# Designing a minibinder against the toxin CcdB

The target is the toxin CcdB from Pseudomonadota.

Target sequence: MARFDVFLGSGNAPYLLDVQANELSDLNTRVVVPLIPVSEAPKPAQALNPIFKVDGAQCVMVTQYLAAIPAKTLKKATCSLADRRDEITAALDLLFFGF

Starting binder: SRAELERIEQQNLRSSMELSTLYAERQENGESDPEEDRRILKEMAAMAMENTEIGMMLAAMENS

Backbone model:
Amino acid sequence: MARFDVFLGSGNAPYLLDVQANELSDLNTRVVVPLIPVSEAPKPAQALNPIFKVDGAQCVMVTQYLAAIPAKTLKKATCSLADRRDEITAALDLLFFGF
Amino acid sequence: SRAELERIEQQNLRSSMELSTLYAERQENGESDPEEDRRILKEMAAMAMENTEIGMMLAAMENS
């Protein structure tokens, strides 16, 4: 698994975006951010909550819901958002470091 | 306990939803203020870090 891979989630978070550094891939947990369909997501704020198309649906990256989960629960990635890395890292920087 | 950690995690998610909604509404209405924005972001970051720690603790319980 690699940073910015998107995995199937469960319950209220049907997709999980992997934001953990690749250098930490041997840990038993991974840090993920839920991708929630726009109809179910909190109101998106501009740079904090970018919107991506995942499996044909518009999903909100809900950056403030970032959490750690067991790495074993992440199976096969359904897609990758590595081509959108600048938007993803900007959102994380905004949350944790501000501007 | 697992149940208590999960309850705190959910409380943090609800609080973050309220704060992020306020943040998004202020931006939409042109009411952003740098000092207030930073305060809101810091609160949400603190809750995200706490939920990350909770997730690691829950994962450790699974392995014990």
């Amino acid at each position: 698994m690699a940073r910015f891979d998107v995995f199937l989630g469960s319950g209220n978070a049907p997709y999980l975006l992997d934001v953990q550094a690749n250098e930490l891939s041997d840990l038993n947990t991974r840090v993920v951010v839920p991708l929630i369909p726009v109809s179910e997501a909190p109101k998106p704020a501009q740079a904090l909550n970018p919107i991506f198309k995942v499996d044909g649906a518009q999903c909100v990256m809900v950056t403030q819901y970032l959490a750690a989960i067991p790495a074993k629960t992440l199976k096969k990635a359904t897609c990758s958002l590595a081509d959108r890395r600048d938007e993803i890292t900007a959102a994380l920087d905004l949350l944790f470091f501000g501007f | 306990s697992r149940a208590e950690l999960e309850r705190i995690e959910q409380q943090n998610l609800r609080s973050s939803m309220e704060l992020s909604t306020l943040y998004a509404e202020r931006q939409e209405n042109g009411e952003s203020d740098p000092e207030e924005d930073r305060r809101i972001l810091k609160e949400m970051a603190a809750m995200a870090m706490e939920n990350t720690e909770i997730g690691m603790m829950l994962a450790a319980m699974e392995n014990s």

Every structure here, and every verdict on whether a mutation strengthens, weakens or preserves binding, is computed rather than measured.

## Round 1: Ala45Ile and Met56Trp

Both mutations sit on the binder's second helix, where Ala45 rests against target Leu95 and Phe96, and Met56 against target Thr29. Predicted binding deteriorates sharply, and the starting sequence remains the working design.

No reliable bound structure emerges. Both replacements add bulk, so crowding is plausible, though either could be responsible.

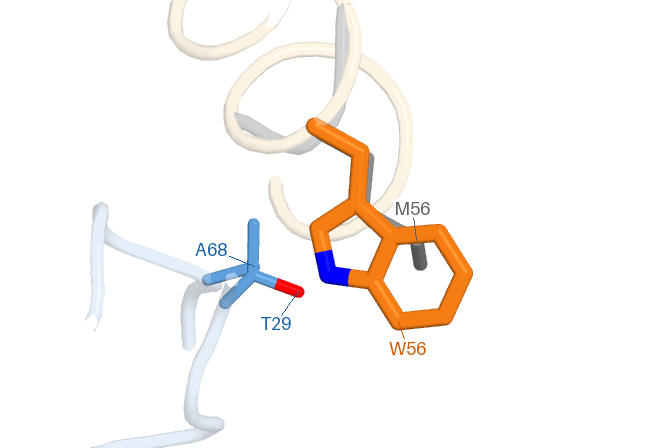
Met56Trp overlaid on the earlier pose near target Thr29 and Ala68, with the old side chain gray, the new one orange and target residues blue. The close-ups each come from a single predicted structure, whose polar contacts are dashed; the text goes by what most predictions agree on, which may be fewer bonds.

## Round 2: Arg2Glu and Met56Ser

Binder Arg2, early in the first helix, has no lasting contact with CcdB, while Met56 leans on target Thr29. Introducing this pair is expected to raise binding, and the variant becomes the working design.

Glu2 also stays off the interface, and Ser56 only grazes target Thr29 and Ala68. Elsewhere, binder Gln27 settles against target Gln46. That may help, but the contacts do not reveal which mutation brings the gain.

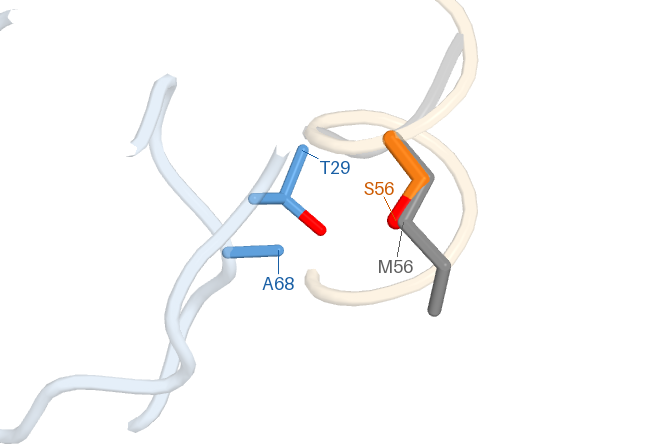
Met56Ser beside target Thr29 and Ala68.

## Round 3: Asp33Lys and Ser56Met

Asp33 lies in the loop between the binder's helices, without a regular partner on CcdB, and Ser56 skims target Thr29 and Ala68. With lysine in the loop and methionine restored, the binder is predicted to hold the target more firmly. The working design now carries Glu2, Lys33 and the original Met56.

Met56 again lies against target Thr29, while Lys33 forms no persistent contact. The longer side chain may cover the surface better, or the charge reversal may act indirectly.

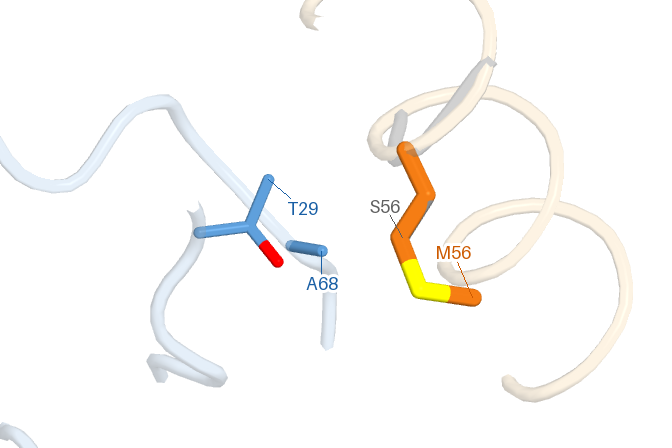
Ser56Met beside target Thr29 and Ala68.

## Round 4: Ala24Glu and Gln27Leu

On the first helix, binder Ala24 nestles against target Lys43 and Ala45. Binder Gln27 touches target Gln46 and hydrogen-bonds to its backbone. The pair is computed to be highly unfavorable for binding and is dropped.

The variant cannot be placed on CcdB with confidence. Leucine's side chain cannot make that hydrogen bond, and glutamate may fit poorly where alanine sat, despite the nearby positive charge.

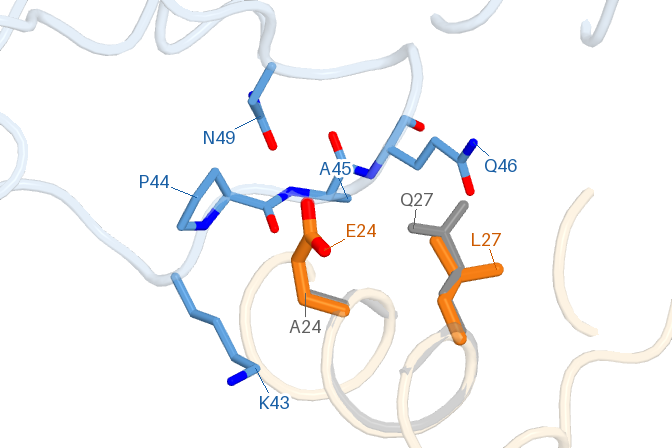
Ala24Glu and Gln27Leu overlaid on the earlier pose, with target Lys43, Pro44, Ala45 and Gln46.

## Round 5: Leu41Gln and Met56Ile

Binder Leu41, on the second helix, meets target Leu48 and Leu94, and binder Met56 meets target Thr29. Introducing these mutations greatly decreases predicted affinity, so the working design stands.

Gln41 keeps target Leu94 but loses Leu48, and Ile56 only brushes target Thr29 and Ala68. A polar amide is probably a poor partner for this greasy leucine patch, though isoleucine's shorter reach may also matter.

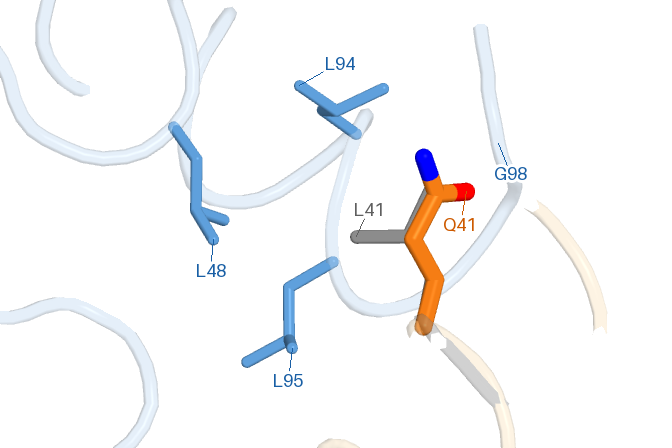
Leu41Gln among target Leu48, Leu94 and Leu95.

## Round 6: Leu13Met and Ala48His

Binder Leu13, on the first helix, lies against target Tyr65, while Ala48, on the second, just reaches target Gln64 and Leu66. Modelled binding deteriorates severely, and neither mutation is kept.

The bound arrangement is uncertain. Histidine may need more room than alanine leaves, and flexible methionine may match the tyrosine ring less well than leucine.

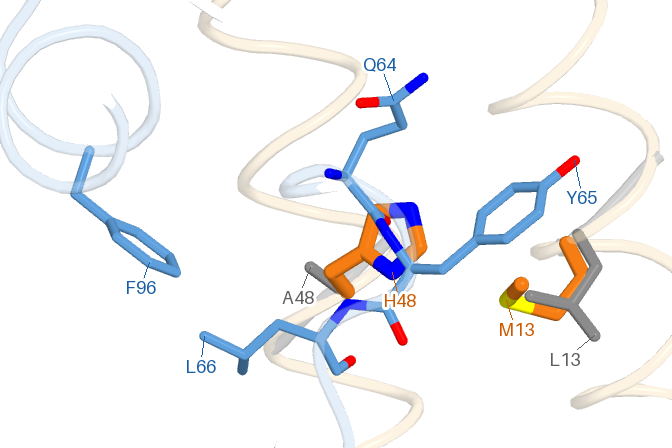
Ala48His and Leu13Met overlaid on the earlier pose, with target Gln64, Tyr65, Leu66 and Phe96.

## Round 7: Leu41Ile and Met44Val

Binder Leu41 contacts target Leu48 and Leu94, and Met44, a helical turn along, contacts target Gln64. Introducing the pair is expected to lower binding greatly, leaving the working design as it is.

There is no dependable complex to inspect. Both replacements remain hydrophobic but branch close to the backbone, which could change their reach and make the helix less stable.

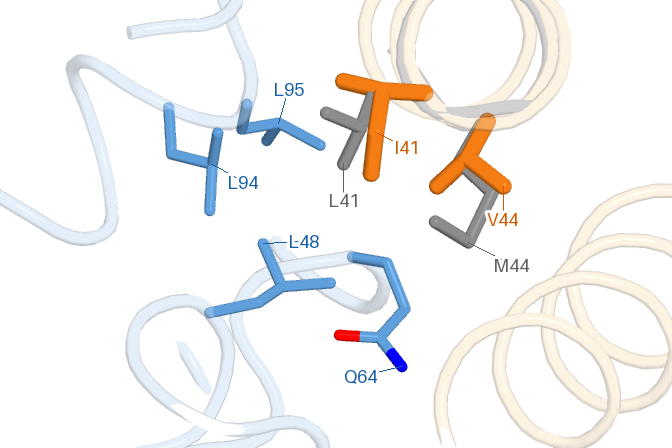
Leu41Ile and Met44Val with target Leu48, Gln64, Leu94 and Leu95.

## Round 8: Leu13Lys and Ala45Val

Binder Leu13 rests on target Tyr65, and binder Ala45 on target Leu95 and Phe96. With these mutations, the binder is predicted to hold CcdB far less firmly, and both are discarded.

No convincing placement is found. Lysine puts a charge into a hydrophobic contact, while valine, like isoleucine earlier, may overfill the space that alanine occupies.

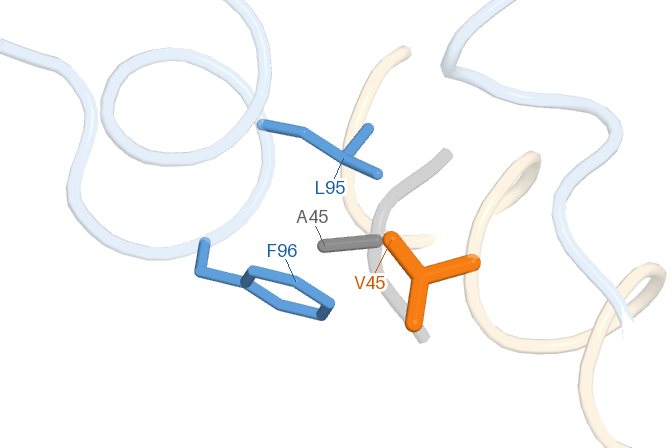
Ala45Val beside target Leu95 and Phe96.

## Round 9: Tyr23Leu and Thr52Tyr

Binder Tyr23, on the first helix, spans target Ala45 and Leu48. Binder Thr52, on the second, lightly touches target Val31, Leu66, Ala67 and Ala68. The combination is predicted to be unfavorable for binding and is not adopted.

Tyr52 makes fuller contact with target Val31, Leu66 and Ala68. Binder Gln27, Met44 and Met56 also pick up target Ala45, Leu48 and Ala68, respectively. However, Leu23 retains only target Ala45, and binder Ser20 no longer presses against target Gln64. These losses may outweigh the gains, or the new tyrosine may nudge the binder out of position.

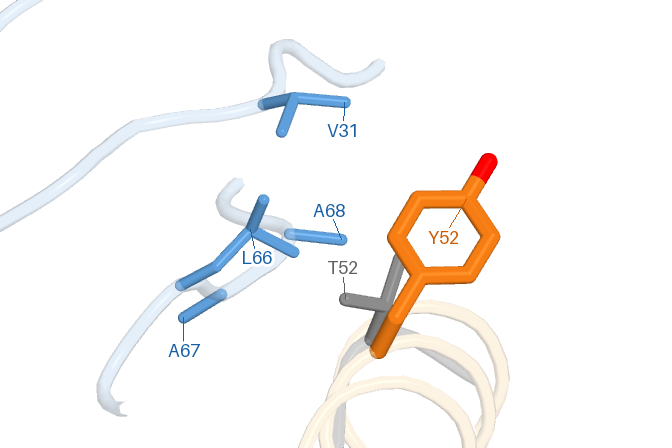
Thr52Tyr with target Val31, Leu66, Ala67 and Ala68.

## Round 10: Ala24Met and Ala59Gln

Binder Ala24 sits against target Lys43 and Ala45, while binder Ala59, late in the second helix, has only glancing contact with target Thr29 and Pro70. Introducing the pair sharply decreases computed affinity, so both alanines stay.

The model gives no trustworthy complex. Position 24 may favor a small residue regardless of polarity, although Gln59 could also contribute.

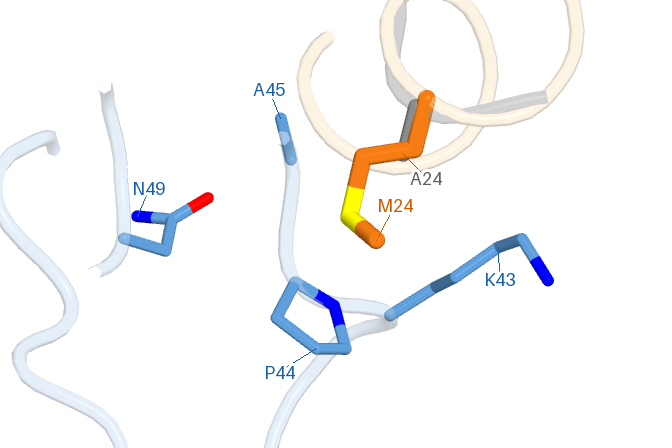
Ala24Met overlaid on the earlier pose, with target Lys43, Pro44, Ala45 and Asn49.

## Round 11: Ser20Glu and Gln27Arg

Both binder residues make hydrogen bonds from the first helix: Ser20 to target Gln64, and Gln27 to the backbone of target Gln46. Predicted binding deteriorates greatly after these mutations, and the working design is unchanged.

How the variant would dock is unclear. Hydrogen bonds depend on distance and angle, so longer, charged side chains may fail to reproduce them.

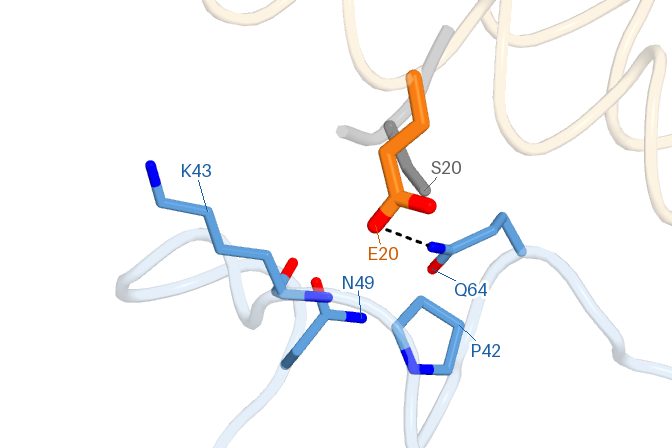
Ser20Glu with target Pro42, Lys43, Asn49 and Gln64.

## Round 12: Ser16Val and Gly55Leu

Binder Ser16, on the first helix, adjoins target Tyr65, and Gly55, on the second, scarcely reaches target Ala68. Introducing these hydrophobic residues is expected to lower binding steeply, and they are set aside.

Without a credible bound structure, the cause is a guess. Position 16 may prefer serine's small polar group, or leucine may wedge the surfaces apart where glycine lets them approach.

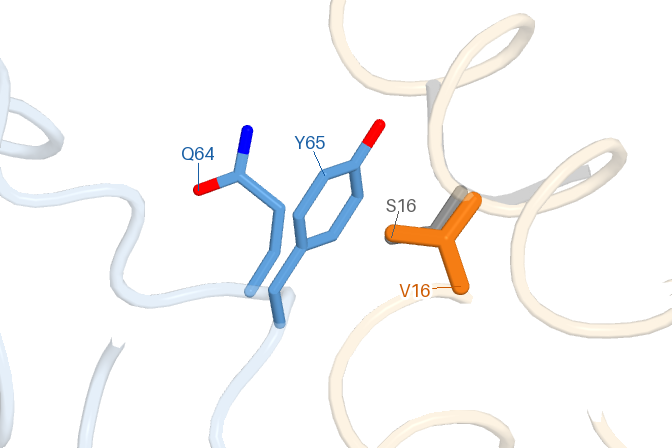
Ser16Val beside target Gln64 and Tyr65.

## Round 13: Leu13Tyr and Ala24Asp

Binder Leu13 touches target Tyr65, and binder Ala24 touches target Lys43 and Ala45. With both mutated, the modelled binder holds the target much less firmly, so neither change carries forward.

Its position on CcdB is unresolved. Aspartate is larger than alanine and less suited to a helix, while tyrosine may not fit leucine's place. Either could explain the loss.

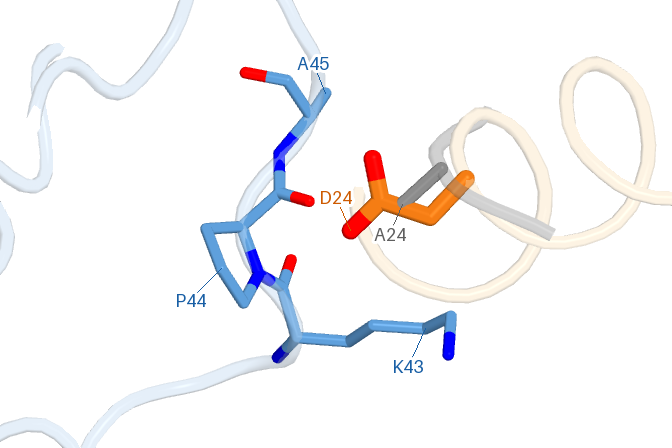
Ala24Asp overlaid on the earlier pose, with target Lys43, Pro44 and Ala45.

## Round 14: Ser16Ala and Glu25Gln

On the binder's first helix, Ser16 lies against target Tyr65 and Glu25 against target Lys43. The pair is predicted to be strongly unfavorable for binding and is dropped.

Ala16 contacts target Gln64 and Tyr65, and Gln25 still meets target Lys43. Binder Met17 gains target Tyr65, while binder Gln27 loses its close fit against target Gln46. These modest shifts do not explain so large a drop. Losing the serine hydroxyl, or the negative charge beside the lysine, might.

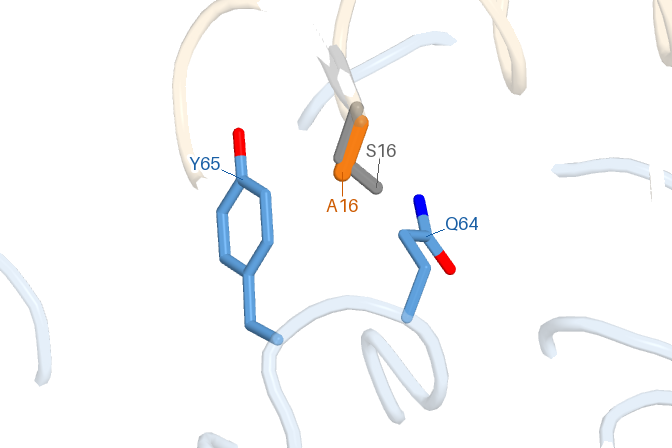
Ser16Ala beside target Gln64 and Tyr65.

## Round 15: Glu25Tyr and Asn51Tyr

Binder Glu25 flanks target Lys43, and Asn51, on the second helix, brushes target Leu66 and Ala67. Introducing the two tyrosines greatly decreases predicted affinity, and the working design stands.

No clear binding mode appears. The negative charge next to target Lys43 is again removed, which may matter, and either ring could be hard to accommodate.

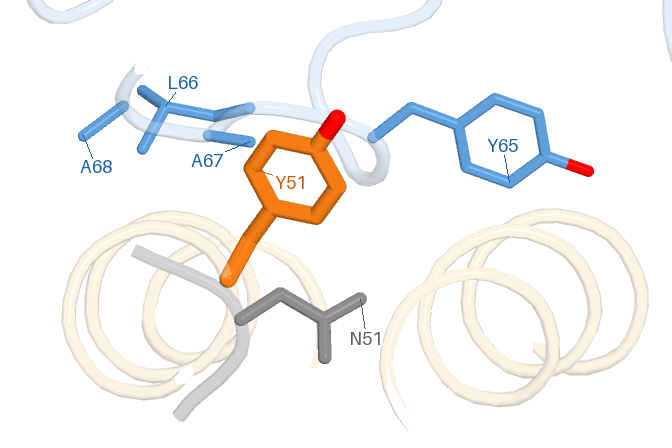
Asn51Tyr overlaid on the earlier pose, with target Tyr65, Leu66, Ala67 and Ala68.

## Round 16: Glu28Ile and Asn63Thr

Near the end of the first helix, binder Glu28 forms a salt bridge with target Lys43. Near the end of the second, Asn63 hydrogen-bonds to target Lys72. Computed binding deteriorates sharply, so both original residues remain.

The complex is too uncertain to read. Isoleucine cannot form a salt bridge and threonine is shorter than asparagine, so both polar links are probably at risk.

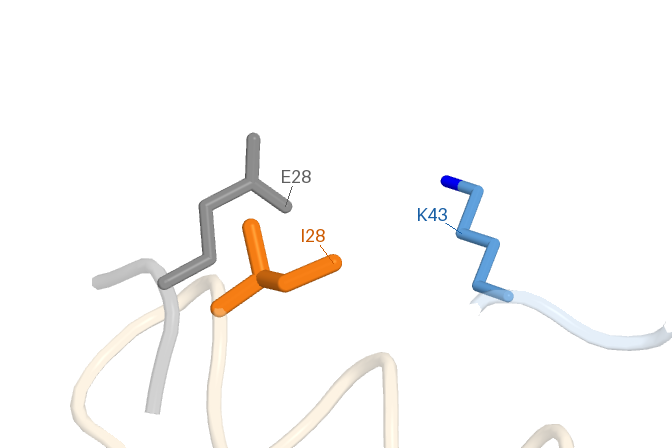
Glu28Ile beside target Lys43.

## Round 17: Asn51Ser and Glu62Lys

These residues on the binder's second helix make only faint contact, Asn51 with target Leu66 and Ala67, and Glu62 with target Pro70. Introducing the mutations is expected to lower binding greatly, and neither is kept.

No reliable placement results, and such light contacts offer little explanation. The charge reversal or the loss of asparagine's amide may act indirectly.

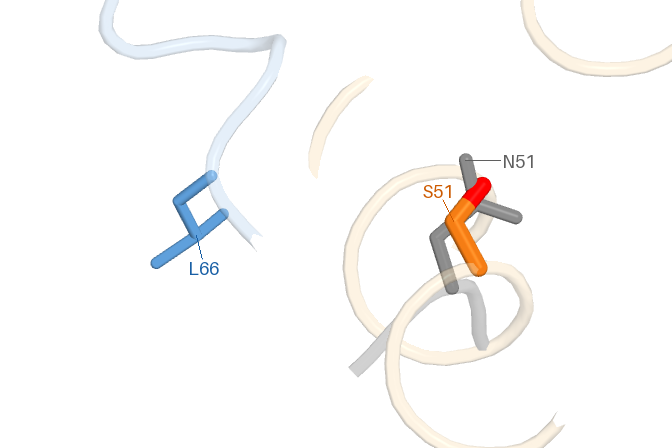
Asn51Ser beside target Leu66.

## Round 18: Tyr23His and Leu41Val

Binder Tyr23 and Leu41 converge on target Leu48 from different helices, and also touch target Ala45 and Leu94, respectively. With this pair, the binder is predicted to hold CcdB far less firmly, leaving the working design unchanged.

The model cannot settle on a bound structure. Both side chains shrink, and histidine is more polar, which could loosen the hydrophobic cluster around target Leu48.

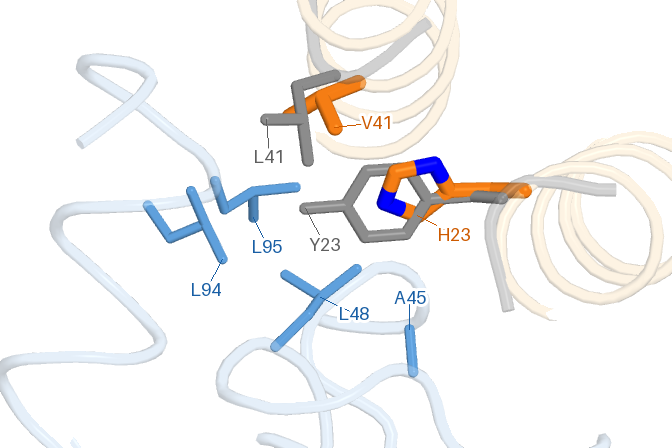
Leu41Val and Tyr23His with target Ala45, Leu48, Leu94 and Leu95.

## Round 19: Ala24Lys and Ala45Gly

Binder Ala24 contacts target Lys43 and Ala45, while the binder's own Ala45 contacts target Leu95 and Phe96. The mutations are computed to be very unfavorable for binding and are discarded.

Lys24 lies along target Lys43, Pro44 and Ala45 and hydrogen-bonds to the proline's backbone. Around it, binder Tyr23 loses target Leu48, binder Glu25 loses target Lys43, and binder Gln27 loses its hydrogen bond to target Gln46. Gly45 hardly reaches target Leu95 and Phe96. Lysine may gain its contacts at its neighbors' expense, while glycine removes a well-placed methyl group and may weaken the helix.

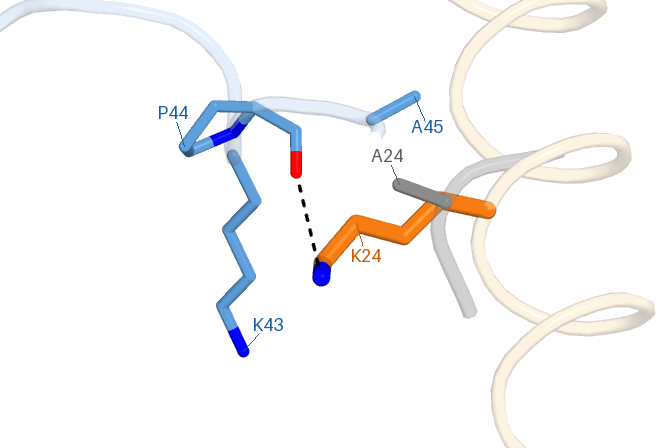
Ala24Lys with target Lys43, Pro44 and Ala45.

## The final design: Arg2Glu and Asp33Lys

The best design is the one from round 3: SEAELERIEQQNLRSSMELSTLYAERQENGESKPEEDRRILKEMAAMAMENTEIGMMLAAMENS

It is predicted to bind far better than the starting design, yet differs only by Arg2Glu and Asp33Lys. Neither residue consistently touches CcdB, so direct contact does not explain their benefit. They may influence helix stability or longer-range electrostatics. Compared with the start, binder Ser16 and Asn63 join the modelled interface, Gln27 fits more closely, and Ala59 has a lighter touch.

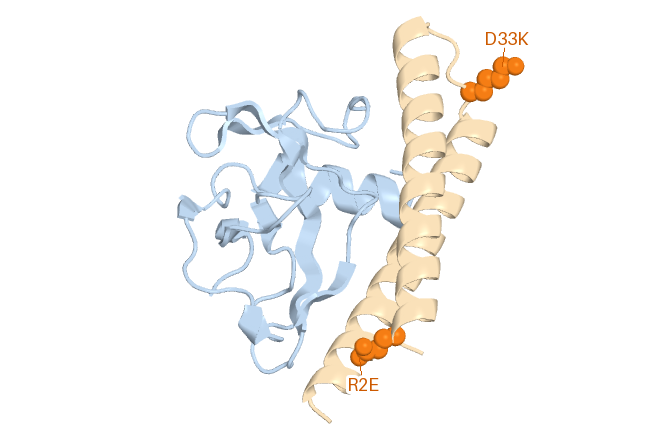
The final complex, with CcdB pale blue, the binder pale orange, and the side chains from Arg2Glu and Asp33Lys as orange spheres.

## What CcdB wants from a binder

Because the mutations come in pairs, preferences at single positions are inferences. The predictions favor hydrophobic side chains of particular shapes: binder Tyr23 and Leu41 around target Leu48, and binder Leu13 on target Tyr65. Binder methionines 17, 44, 49 and 56 cover target Pro42, Gln64, Phe96 and Thr29, respectively, although 17 and 49 are untested and 56 also accepts serine in one improved design.

Where the surfaces come close, the predictions favor small binder residues, with alanine at 24 and 45 and serine at 16 and 20. They also favor keeping the polar links: binder Ser20 to target Gln64, Gln27 to the backbone of target Gln46, Asn63 to target Lys72, and the acidic Glu25 and Glu28 beside target Lys43.

They argue against enlarging those alanines, trimming binder Ala45 to glycine, replacing Leu41 with a polar or differently branched residue, and trading established contacts for new ones. The best predicted binding comes from keeping the interface side chains and changing charges away from them.